Q: The target is the bacterial 16S rRNA (guanine(966)-N(2))-methyltransferase RsmD.

Target sequence: MRIVAGEFRGRRLHSPRGLRIRPTTDRVREAVFNIIAAEVPGATVLDLFAGTGALGLEAISRGADRAVFVDRDATAVRLLHTNISLCGAEGRARVIHSSAEHALSKLEAERIVFELIFMDPPYGKGDLEKLLPQLHKVARNFATAVAEHHVKEILPSACGPWLRIKERVYGDTAVSFYLNSPVFENPEDMMSEQ

Starting minibinder: MKISLEEYRRRYNAAKAELQELRAKGPLTEEQGIEMMEKILNLIGIFIETVDPESPEADPVLFMIIFLLREVEKIYQELKRQAQ

All structures and outcomes here are computed predictions, not measurements, and real binding may differ.

The first replacement is F63L, in binder helix 3, where phenylalanine rests against target I35, I36, E39, I165 and F177. True or false: predicted binding falls below that of the incumbent, the starting design.

A: True, it is predicted to bind far less well. No reliable bound arrangement emerges. Leucine is also hydrophobic, but probably cannot fill this largely nonpolar patch as the broad ring does.

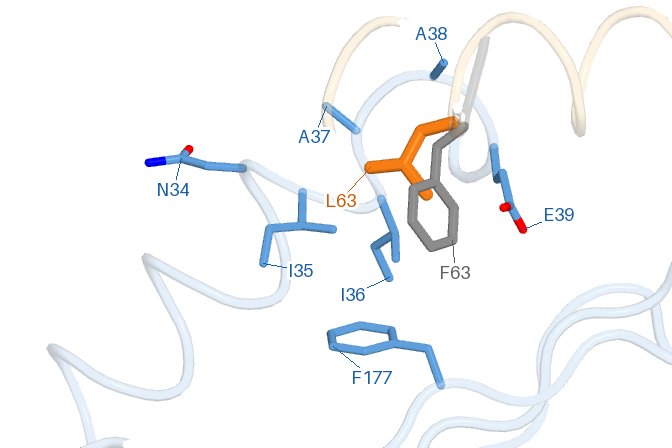
F63L overlaid on the incumbent's pose, with the old side chain gray, the new one orange and target residues, including I35, I36 and F177, blue. Throughout, dashed lines are the polar contacts of just the one model drawn; the description keeps to bonds found in a majority of the models.

Q: Binder Y12, in helix 1, touches target A38 and hydrogen-bonds to its backbone. Does Y12A gain or lose predicted affinity?

A: It gains predicted affinity and becomes the incumbent. Alanine makes no lasting target contact, so the contacts do not explain the gain. Perhaps accommodating tyrosine costs more than its hydrogen bond returns.

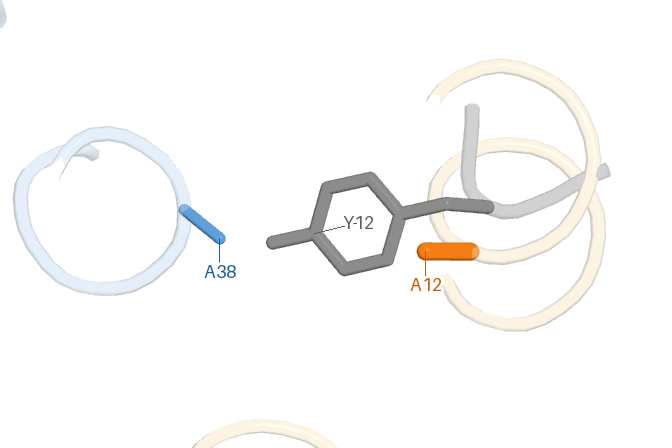
Y12A beside target A38.

Q: In helix 3, binder L62 grazes target I165 and K166, while binder E73 lies against target N141 and F142, hydrogen-bonding to N141. How does L62Q/E73K alter recognition?

A: Predicted recognition worsens sharply, with no dependable placement of the binder. Reversing the charge at 73 may disrupt the N141 bond, but either replacement could be responsible.

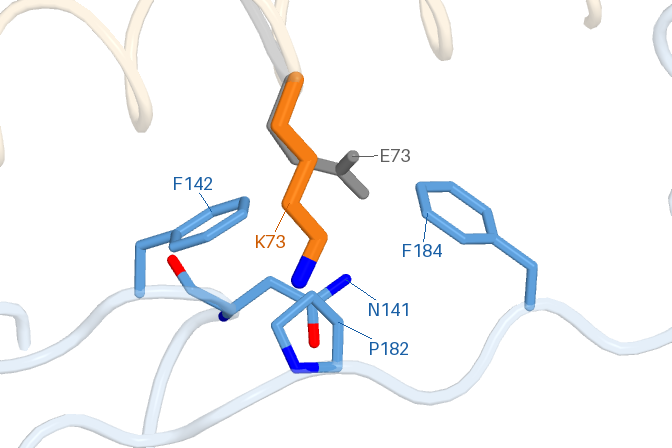
E73K overlaid on the incumbent's pose, near target N141 and F142.

Q: E73D shortens that same glutamate beside target N141 and F142. Is it an improvement over the incumbent?

A: Yes, a predicted improvement, making Y12A/E73D the incumbent. Aspartate keeps both contacts and the hydrogen bond. The shorter chain may give up less freedom in making the same interactions.

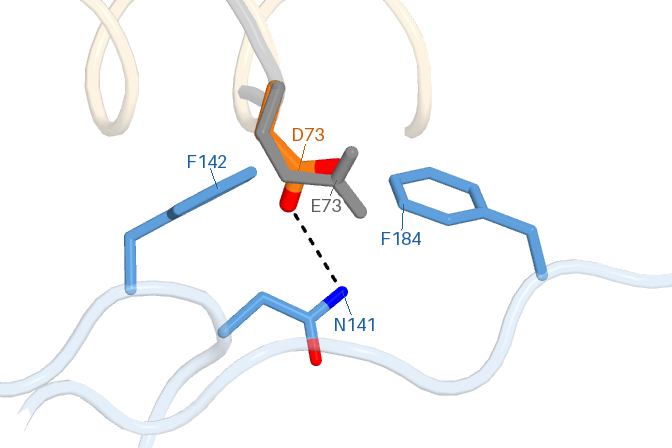
E73D with target N141, F142 and F184.

Q: D73S exchanges the carboxylate bonded to target N141 for a hydroxyl. True or false: this design is expected to bind less well than the incumbent.

A: True, by a wide predicted margin. Serine touches target F142 but loses N141, the likely cause. Elsewhere, binder K16 and F67 gain contacts with target P41 and E39 respectively, while binder I66 loses target I165.

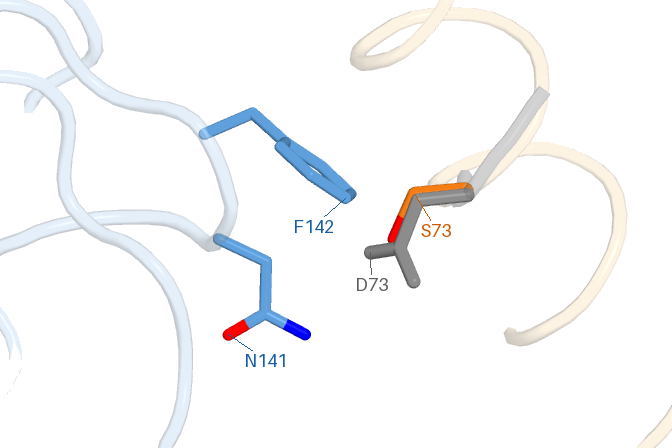
D73S with target N141 and F142.

Q: Binder R70, in helix 3, forms a salt bridge with target E39, hydrogen-bonds to the F142 backbone and leans on E115, R140 and F142. Does R70Y gain or lose affinity?

A: It loses a great deal of predicted affinity. Tyrosine touches target E115 and R140 and hydrogen-bonds to E115, which apparently cannot replace arginine's links to E39 and F142. Binder K74 also loses its salt bridge to target E115, and binder K16 and I66 lose their links to target P41 and I165.

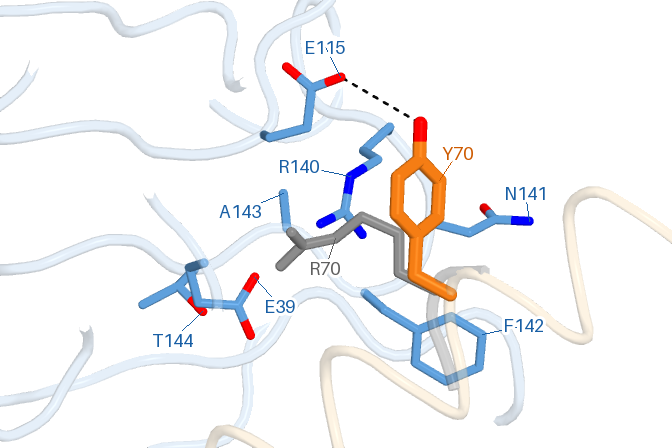
R70Y among target E39, E115, R140 and F142.

Q: Binder L62 only brushes target I165 and K166. How does L62S alter recognition?

A: Modelled recognition becomes much worse. Serine has no stable target contact, and binder I66 loses target I165, although binder F63 picks up target K166. Leucine may support the neighboring packing or favor the helix more than serine does.

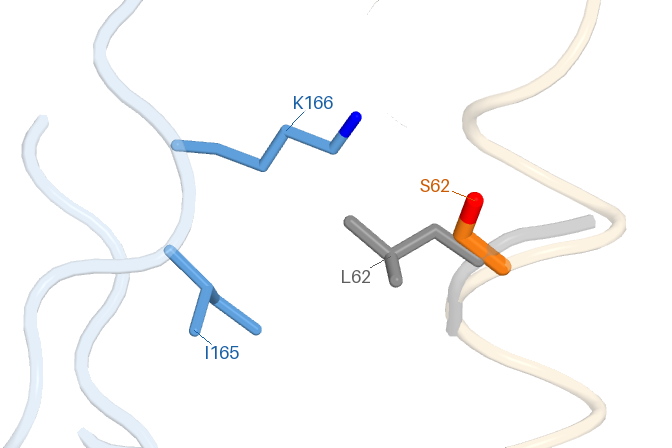
L62S near target I165 and K166.

Q: D73P puts proline where the binder's aspartate meets target N141 and F142. Is that an improvement?

A: No, it is a large predicted step backward, without a convincing complex. Proline lacks both the carboxylate and a backbone amide hydrogen, so it probably sacrifices the N141 bond and distorts helix 3.

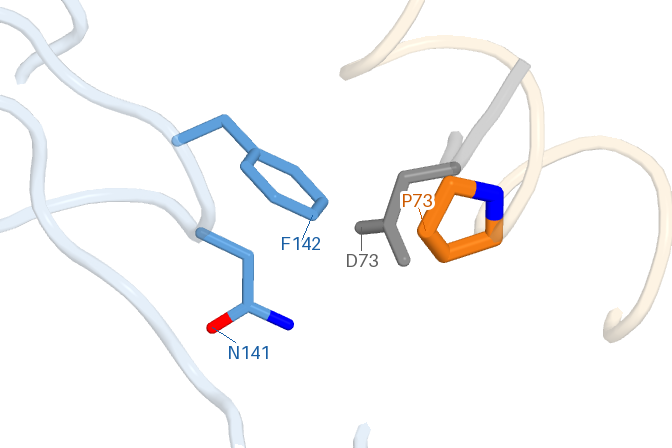
D73P with target N141 and F142.

Q: Binder L28 sits in a loop and makes no persistent target contact. True or false: L28I weakens predicted binding.

A: False; it is predicted to bind about as well, and the incumbent stays. Isoleucine does not engage the target either, so this conservative replacement probably leaves the interface undisturbed.

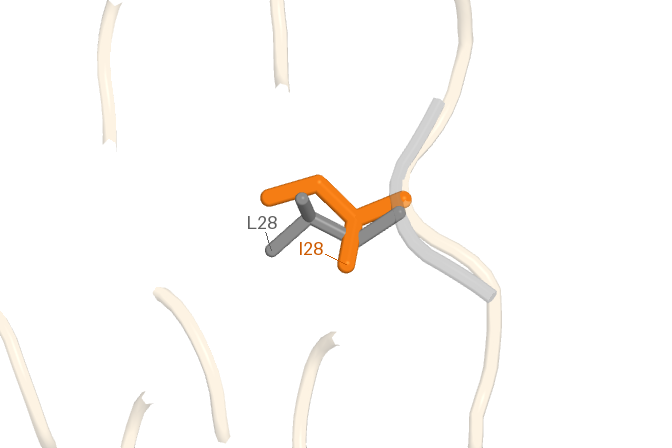
L28I, with no target residue close enough to draw.

Q: R70V replaces the binder arginine that bonds to target E39 and the F142 backbone. Does it gain or lose affinity?

A: Predicted affinity drops steeply. Valine retains only contact with target F142, and binder D59 and I66 lose target I35 and I165 respectively. A short, nonpolar side chain cannot supply arginine's polar bonds, which likely accounts for the loss.

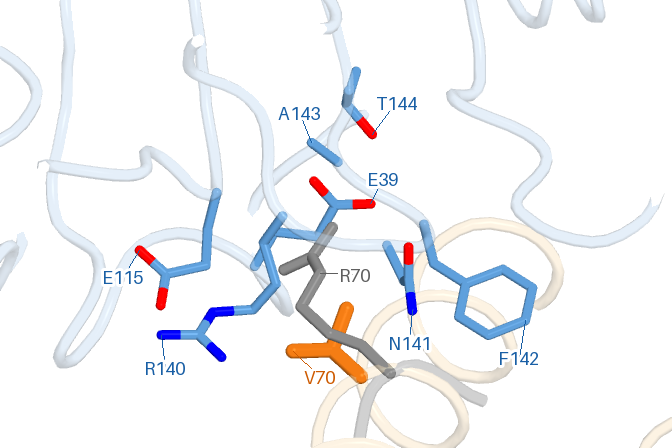
R70V among target E39, E115, R140 and F142.

Q: F63L/R70D changes both the binder's ring in the patch around target I35 and F177 and its arginine paired with target E39. How does recognition change?

A: Predicted recognition deteriorates greatly, and no trustworthy binding mode appears. Aspartate may be repelled by target E39 and E115, but F63L alone is already very damaging, so the share due to R70D is unclear.

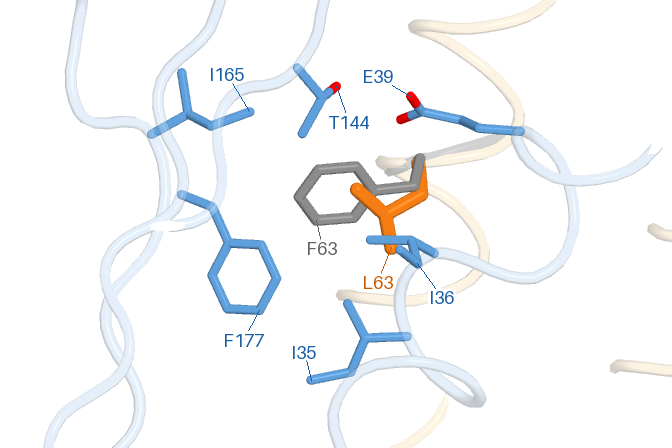
F63L overlaid on the incumbent's pose, near target I35, I36, I165 and F177.

Q: Binder K16, in helix 1, hydrogen-bonds to the backbone of target P41. Binder D59, in helix 3, touches target I35 and forms salt bridges with K166 and R168. Is K16E/D59S an improvement?

A: No, it is a major setback for predicted binding. Glutamate makes no regular target contact, and serine offers only a hydrogen bond to target K166. Binder I66 also loses target I165. The missing salt bridges are a plausible cause, though the two replacements cannot be separated.

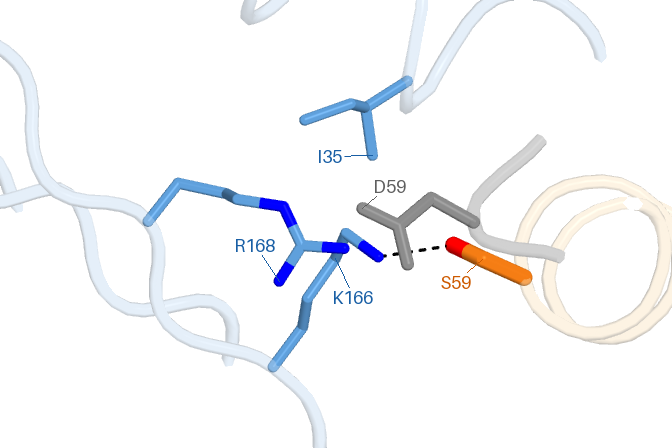
D59S with target I35, K166 and R168.

Q: Binder A12 has no consistent target partner, while binder I66, in helix 3, touches target I165 and L179. True or false: A12M/I66V is expected to bind less well than the incumbent.

A: False; it is predicted to bind better and becomes the incumbent, retaining D73. Methionine reaches target A38, while valine keeps L179 and gives up I165. A flexible nonpolar contact at 12, a better fit at 66, or both may help.

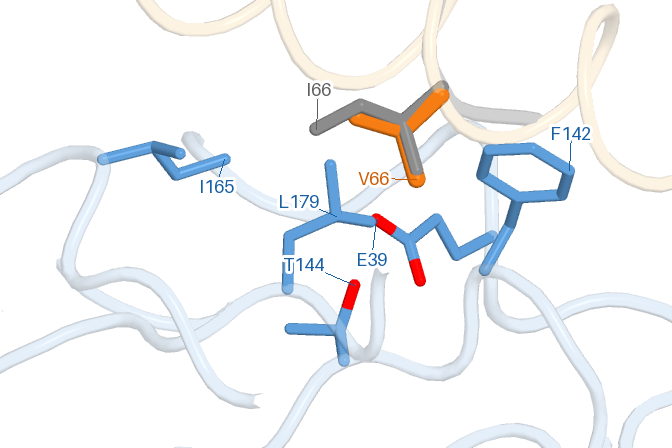
I66V near target F142, I165 and L179.

Q: Binder L69, in helix 3, rests on target F142, and binder D73 meets both F142 and N141. Does L69V/D73L gain or lose affinity?

A: It loses heavily in computed affinity. Both new residues touch target F142, but the N141 bond disappears. Binder R70 and K74 lose target R140, while binder F67 gains target A38. As with D73S, losing N141 may matter, though L69V could contribute.

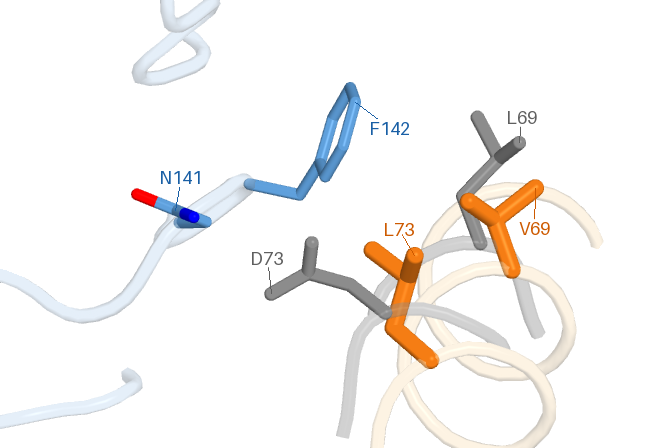
L69V/D73L with target N141 and F142.

Q: D59Q puts a neutral amide in place of the binder aspartate paired with target K166 and R168. How does it alter recognition?

A: Predicted recognition is far poorer, and the binder finds no well-defined position. Glutamine can hydrogen-bond but cannot form salt bridges, which suggests this basic spot needs a negative charge.

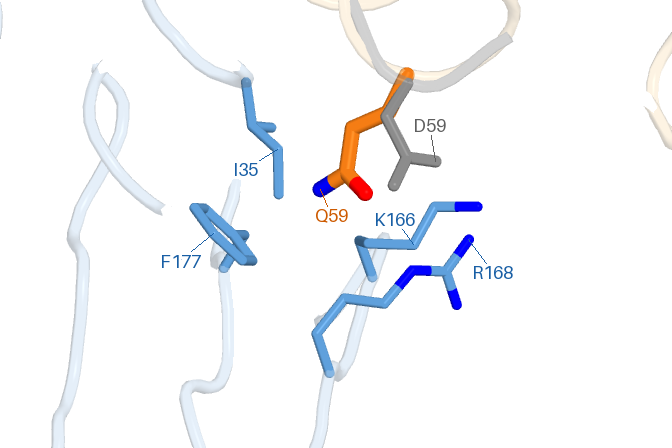
D59Q overlaid on the incumbent's pose, near target I35, K166 and R168.

Q: In the incumbent, L62 sits against target I165, and R70 still bonds to target E39 and F142. Is L62V/R70I an improvement?

A: No, predicted binding takes a long step backward. Valine at 62 touches target K166 instead, isoleucine keeps only F142, and binder V66 gains target E39. Losing arginine's polar bonds probably hurts, as with R70V, although L62V may add to the damage.

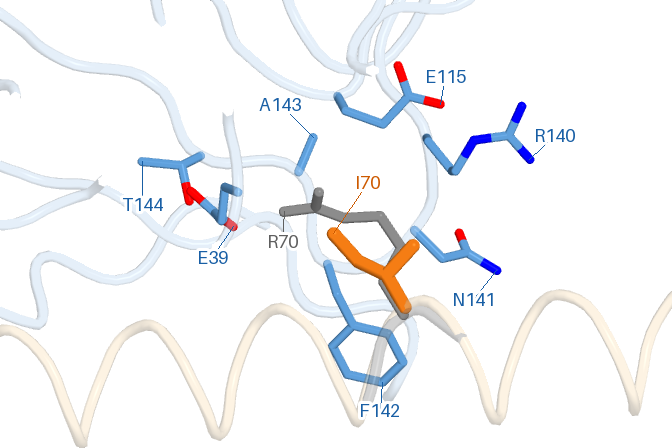
R70I among target E39, E115, R140 and F142.

Q: Binder F63 occupies the patch around target I35 and F177, and its helix neighbor M64 touches target A38. True or false: F63L/M64Q lowers predicted binding.

A: True, it is expected to bind much less well, and no credible docking emerges. Removing the ring could be enough to explain this, so little can be inferred about M64Q.

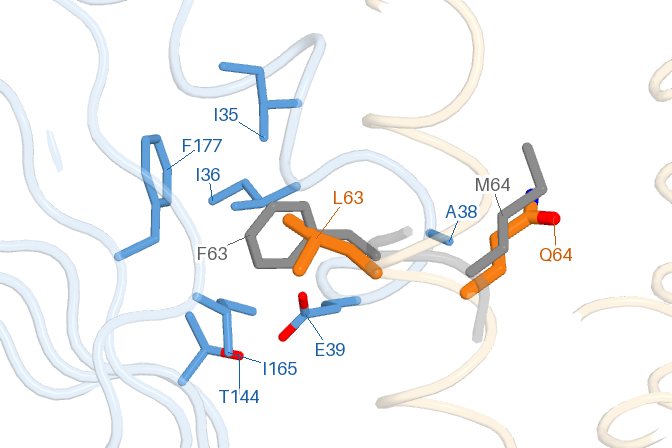
F63L/M64Q with target I35, I36, A38 and F177.

Q: Which design ranks best overall?

A: The one carrying Y12M/I66V/E73D relative to the start. It is predicted to bind far better than the starting design, with a confidently modelled interface.

Final sequence: MKISLEEYRRRMNAAKAELQELRAKGPLTEEQGIEMMEKILNLIGIFIETVDPESPEADPVLFMIVFLLREVDKIYQELKRQAQ

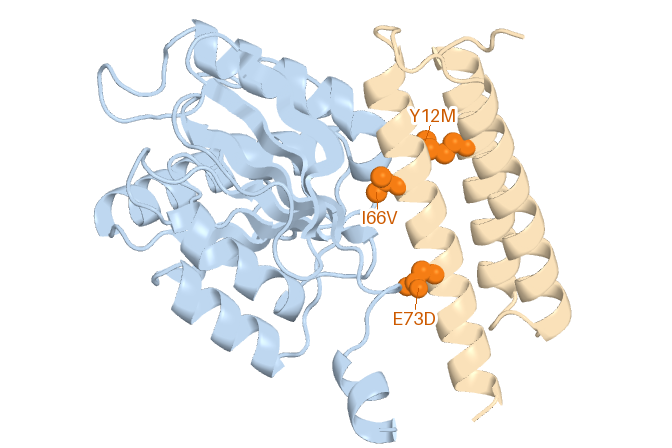
The final complex, with the target pale blue, the binder pale orange and the side chains that differ from the start as orange spheres.

Q: What does this target want from a binder?

A: The predictions favor an interface carried by binder helix 3. They favor aspartate at 59 facing target K166 and R168, phenylalanine at 63 against target I35, I36, I165 and F177, and arginine at 70 linking target E39 to the F142 backbone. At 73 they favor an acid that bonds to target N141, with aspartate ahead of glutamate.

Around these, binder M12, L62, M64, V66 and L69 supply nonpolar contacts, and binder K74 pairs with target E115, though of these only L62 is changed on its own. The predictions argue against tyrosine at 12, serine at 62, leucine at 63, proline at 73, and removing the charge at 59, 70 or 73.